Researcher: A lone histidine stands out among the leucines, valines and arginines of a mostly helical site on our target, a RiboL-PSP-HEPN domain-containing protein from Streptomyces.

The target sequence is: MFTSAGLDATVQALIHHSVPVLIAQPGTPRLKYESFIEQQAKTPHVDEDFLAALKEQDPGVALLDLYVVSKTKASFQGSSDLRDRAGASLGISNQQIPKARFAALDAFFTARNDVAHRLDMENVGQSTTKPLTKIRAQQDVLQMCDQALLLVRELVKETAVNLAASR

The starting minibinder, of 80 residues, is: MKKEEEEWEELFERADEINAEEWEEWAEHLKKFIELAAKLSPEELEERQEFLDEFLDYLHEVMKKILLKFLEKFDKLLKQ

Modeller: Every structure here is predicted, and every verdict on binding is computed from those structures, not measured.

Researcher: Does changing the binder's F to Y at position 33, I to Q at position 34 and L to Y at position 78 leave binding unchanged?

Modeller: No, predicted binding goes down, so the start remains our reference. Binder F33 and I34 originally cover a greasy patch including target L14, V156, A160 and L163. Larger polar groups may suit it poorly, but this mutant cannot be placed reliably.

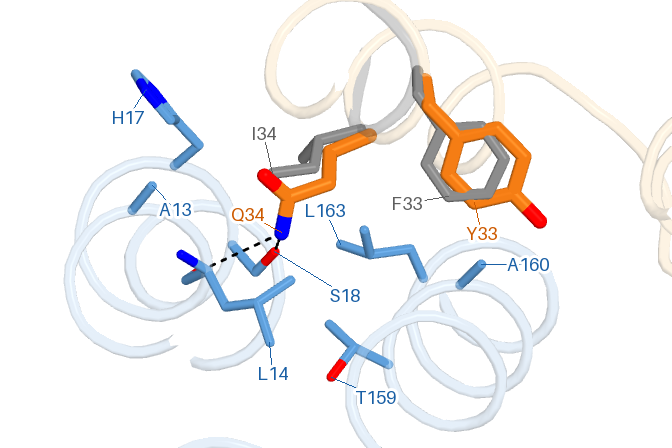
Replacements I to Q at position 34 and F to Y at position 33 near target L14, H17 and A160, with old side chains gray, new ones orange and target residues blue. Throughout, dashed lines are the polar contacts of just the one model drawn; the description keeps to bonds found in a majority of the models.

Researcher: How do A to K at position 37 and L to S at position 71 rate for affinity?

Modeller: Negative, most likely, as modelled. Binder A37 sits against target A160 and L163, where lysine may be too long, and serine could forfeit binder L71's contact with target C145. The new pose is uncertain.

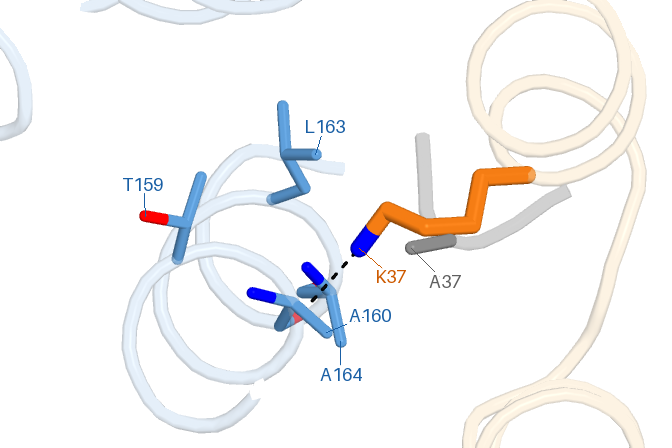
A to K at position 37, beside target A160 and L163.

Researcher: Is the binder worse after I to S at position 34, L to V at position 59 and L to W at position 78?

Modeller: No, it is predicted to bind about the same, so the reference stays. Binder S34 trades contact with target L14 and L163 for a hydrogen bond to target S18. Valine still meets target V156, and tryptophan reaches target L132, T133 and I135. Gains and losses may cancel.

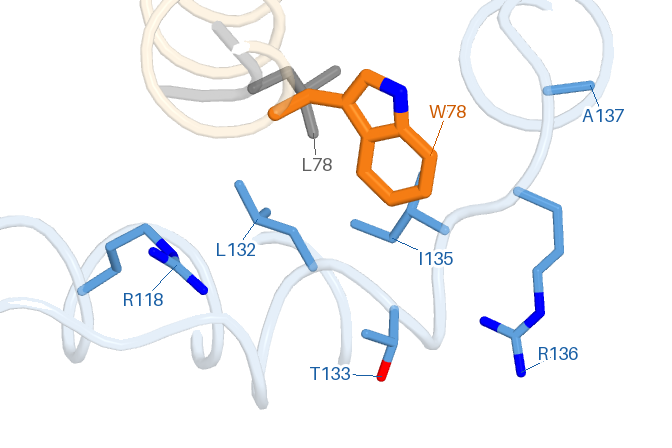
L to W at position 78, near target L132, T133 and I135.

Researcher: In which direction do A to S at position 37 and L to M at position 40 push binding?

Modeller: Sharply upward in the prediction, making this the reference. Serine, still small, stays against target A160 and L163, while the loop methionine only grazes target A164 and R167, as leucine does. Binder F55 gains target V156, but a backbone hydrogen bond to target R167 disappears. These contacts hardly explain so large a gain.

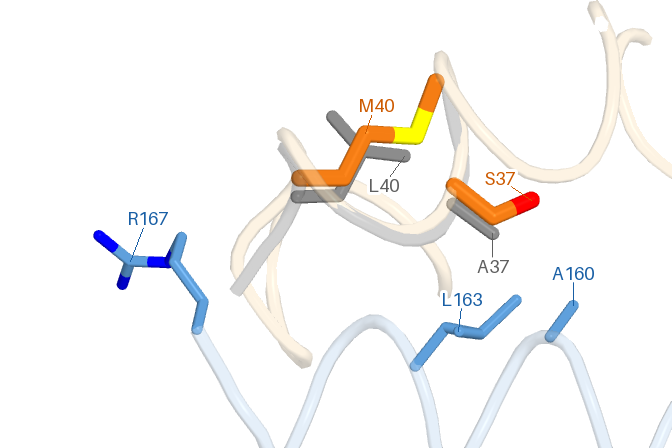
A to S at position 37 and L to M at position 40, with target A160, L163 and R167.

Researcher: Do W to F at position 23 and K to F at position 31 strengthen binding?

Modeller: No, computed binding gets much weaker. The two positions keep their partners, target A9 and H17, but the binder shifts and its L56 loses a backbone hydrogen bond to target R153.

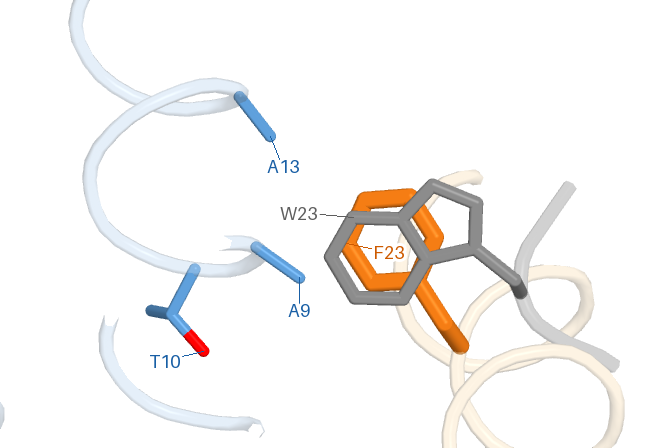
W to F at position 23, near target A9, T10 and A13.

Researcher: What is the net effect of L to Y at position 30, I to Y at position 34 and K to I at position 73?

Modeller: A large predicted loss, with no dependable pose. Binder L30 and I34 lie one helical turn apart, against target A13, L14, H17 and their neighbours, and two tyrosines may overcrowd that surface. Binder K73 only brushes target L119.

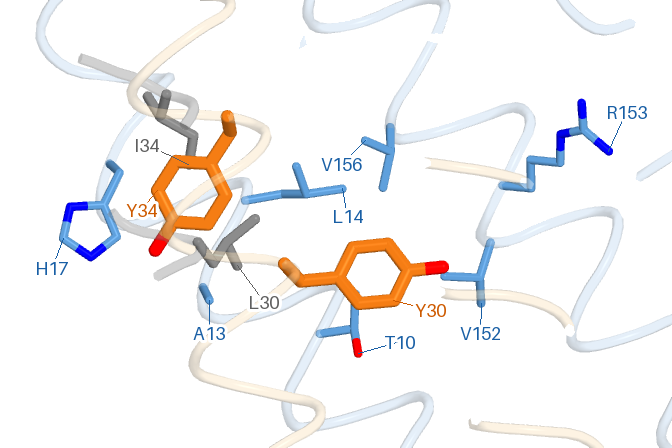
L to Y at position 30 and I to Y at position 34, near target A13, L14 and H17.

Researcher: Do W to I at position 23, M to F at position 63 and K to F at position 73 leave binding unchanged?

Modeller: No, modelled binding falls steeply. Binder I23 retains target A9, and binder F73 finds no lasting partner. Binder F63 keeps target L149 and V152 but swaps T10 for G6 as the pose moves. A rigid ring may fit less readily than flexible methionine.

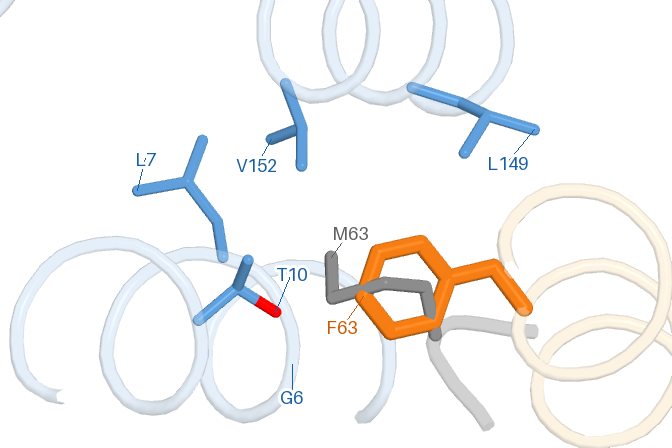
M to F at position 63, among target G6, L149 and V152.

Researcher: Rate L to F at position 45 with K to R at position 64 for affinity.

Modeller: Strongly negative, by prediction. Phenylalanine keeps leucine's partners, target A160, V161 and A164, and arginine forms a salt bridge with target D146. However, the binder shifts, separating its F55 from target V156. A new charge pair does not guarantee a gain.

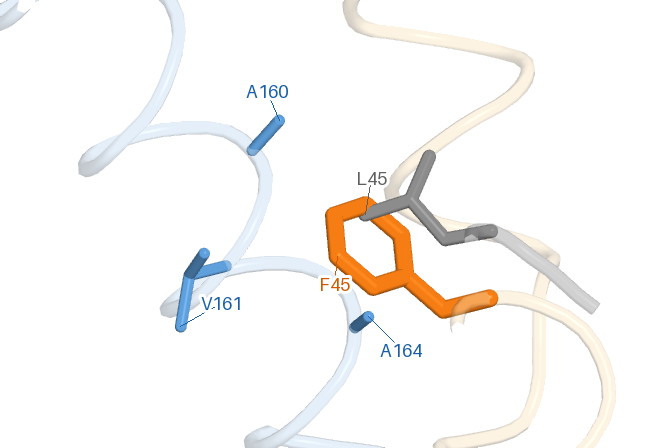
L to F at position 45, against target A160, V161 and A164.

Researcher: Is the binder worse after F to S at position 70 and F to A at position 74?

Modeller: Yes, it is expected to bind worse. The first ring lies against target F108, A111, R112 and C145, the second against target V115, R136 and V141. Neither small replacement holds a contact, suggesting that this surface needs hydrophobic bulk.

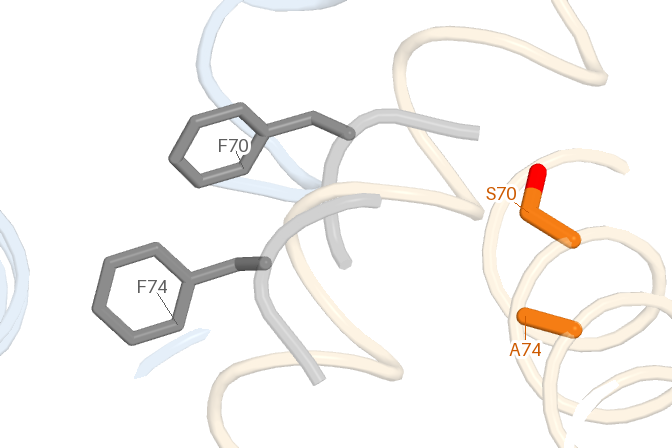
F to S at position 70 and F to A at position 74, with the old binder laid onto the new pose.

Researcher: Which way do L to V at position 30, I to E at position 34 and F to L at position 55 push binding?

Modeller: Far downward in the prediction, and the placement is unreliable. Glutamate may be costly to bury beside target L163, while the two smaller side chains could loosen packing on target A13, L14 and V156.

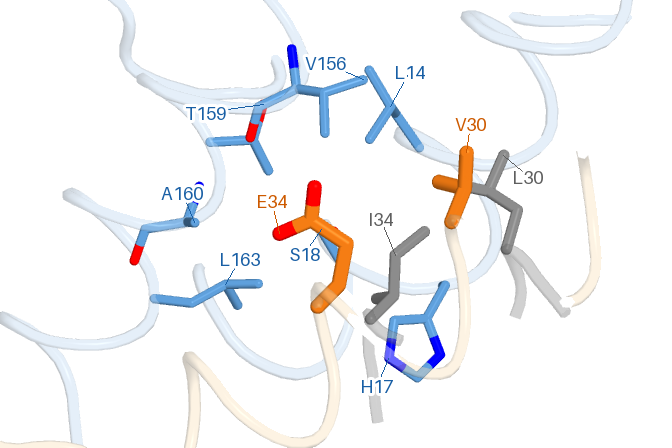
I to E at position 34 and L to V at position 30, near target L14, H17 and L163.

Researcher: Do W to F at position 8, A to R at position 38 and L to K at position 71 strengthen binding?

Modeller: No, predicted binding gets weaker. The smaller ring loses target L142, and arginine meets target V21 instead of L163. Lysine gives up target C145 and lies against target V141 and L142, probably poor company for a charge.

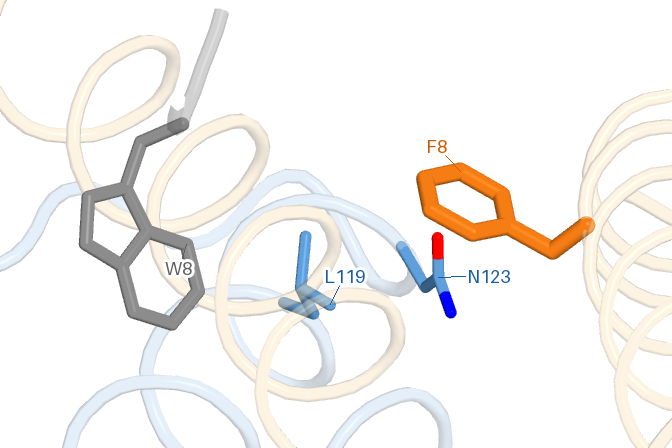
W to F at position 8, near target L119 and N123, with the old binder laid onto the new pose.

Researcher: What is the net effect of S to G at position 37, L to M at position 56 and M to A at position 63?

Modeller: A large computed loss, without a trustworthy pose. Glycine may destabilize its helix, methionine may disturb binder L56's fit against target R153, V156 and K157, and alanine probably cannot span target T10, L149 and V152. Their shares cannot be separated.

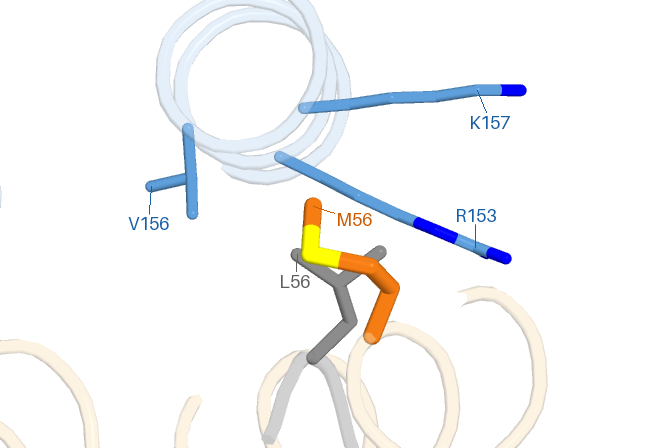
L to M at position 56, beside target R153, V156 and K157.

Researcher: Do W to F at position 26, I to L at position 34 and L to F at position 45 leave binding unchanged?

Modeller: No, predicted binding goes up, and this mutant becomes the reference. Binder L34 leaves target H17 and S18 for L14 while keeping L163, plausibly a better hydrophobic match. Binder F26 retains target T10, and binder F45 retains target A160, V161 and A164. No single replacement earns the credit, and F45 also appears in an earlier losing mutant.

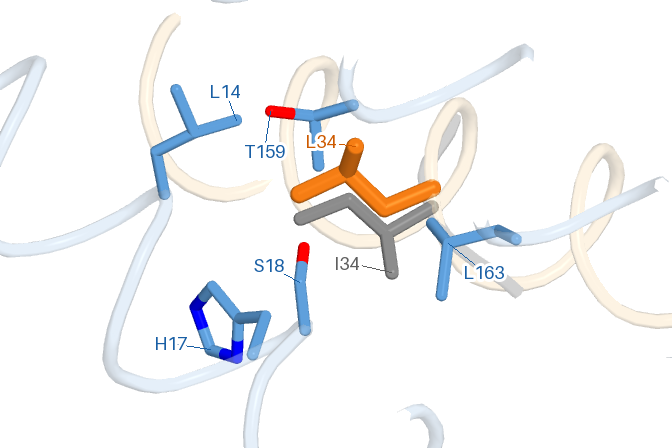
I to L at position 34, among target L14, H17, S18 and L163.

Researcher: Rate K to R at position 64 with L to M at position 71 for affinity.

Modeller: Negative, most likely, as computed. Lysine rests on target L149, whereas arginine merely skims it and target D146. Methionine keeps target V141 but loses L142 and C145, which branched leucine may cover better.

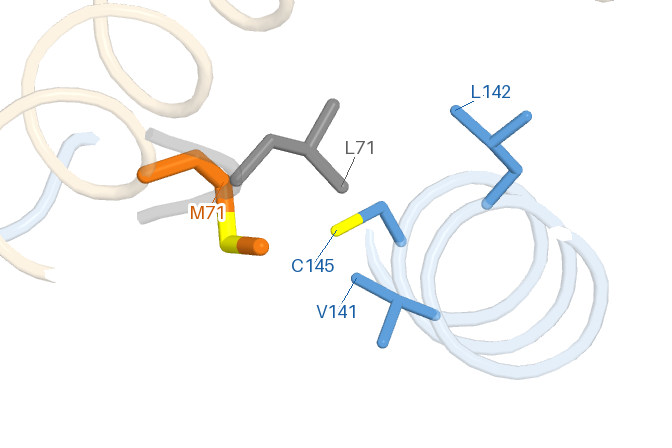
L to M at position 71, near target V141, L142 and C145.

Researcher: Is the binder worse after P to F at position 42, H to I at position 60 and L to I at position 67?

Modeller: Yes, it is modelled to bind far worse. Binder F42 adds target A165 and binder I60 adds target R153. Yet binder I67 loses leucine's close fit against target F108, C145 and L149, and the pose shifts. Branching nearer the backbone may be the problem.

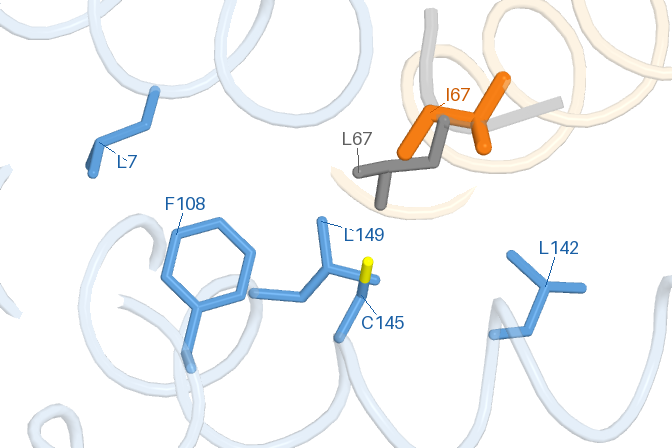
L to I at position 67, near target F108, C145 and L149.

Researcher: In which direction do K to F at position 31, K to R at position 64 and L to M at position 71 push binding?

Modeller: Steeply downward, by prediction. Arginine pairs with target D146, methionine again keeps only target V141, and phenylalanine touches target A13 as well as H17. Only binder F31 distinguishes this from the earlier double mutant, so it appears to deepen the loss.

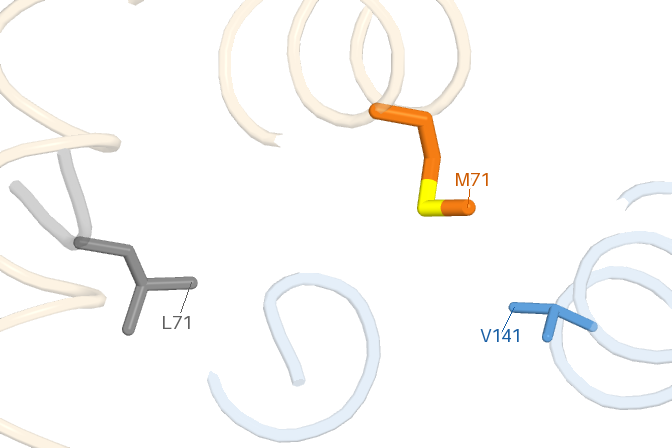
L to M at position 71, beside target V141, with the old binder laid onto the new pose.

Researcher: Do W to F at position 23, K to F at position 31 and S to T at position 41 strengthen binding?

Modeller: No, expected binding gets weaker. The rings still meet target A9 and H17, and threonine remains peripheral. Farther away, binder F74 and L77 lose target I135 and R118, for reasons the local contacts do not reveal.

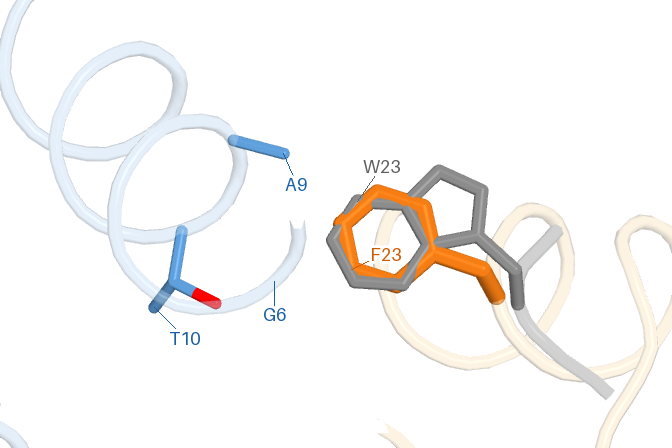
W to F at position 23, near target G6, A9 and T10.

Researcher: Which design is best overall?

Modeller: The one combining W to F at position 26, I to L at position 34, A to S at position 37, L to M at position 40 and L to F at position 45. It has a confidently modelled interface and is predicted to bind far better than the start.

Its sequence is: MKKEEEEWEELFERADEINAEEWEEFAEHLKKFLELSAKMSPEEFEERQEFLDEFLDYLHEVMKKILLKFLEKFDKLLKQ

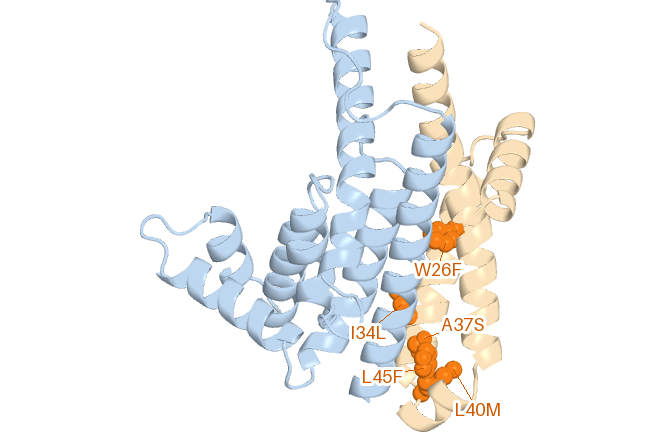
The final complex, with the target pale blue, the binder pale orange and side chains differing from the start as orange spheres.

Researcher: What does this target want from a binder?

Modeller: The predictions favor a broad, closely fitted hydrophobic face. Around target L14, A160, L163 and A164, that means binder F33, L34 and F45, plus a small S37 accompanied by M40. Along the binder's fourth helix, they favor aliphatic L56, M63, L67 and L71 against the target helix running through V141 to K157, and aromatic F70 and F74 near target F108 and V115. They also favor keeping binder W8, W23, K31 and K64.

The choices to avoid are glutamine, glutamate or tyrosine at binder position 34, lysine at 37 or 71, phenylalanine at 31, arginine at 64, isoleucine at 67 and small residues at 63, 70 or 74. Most of these lessons come from grouped replacements, so they remain inferences about individual positions.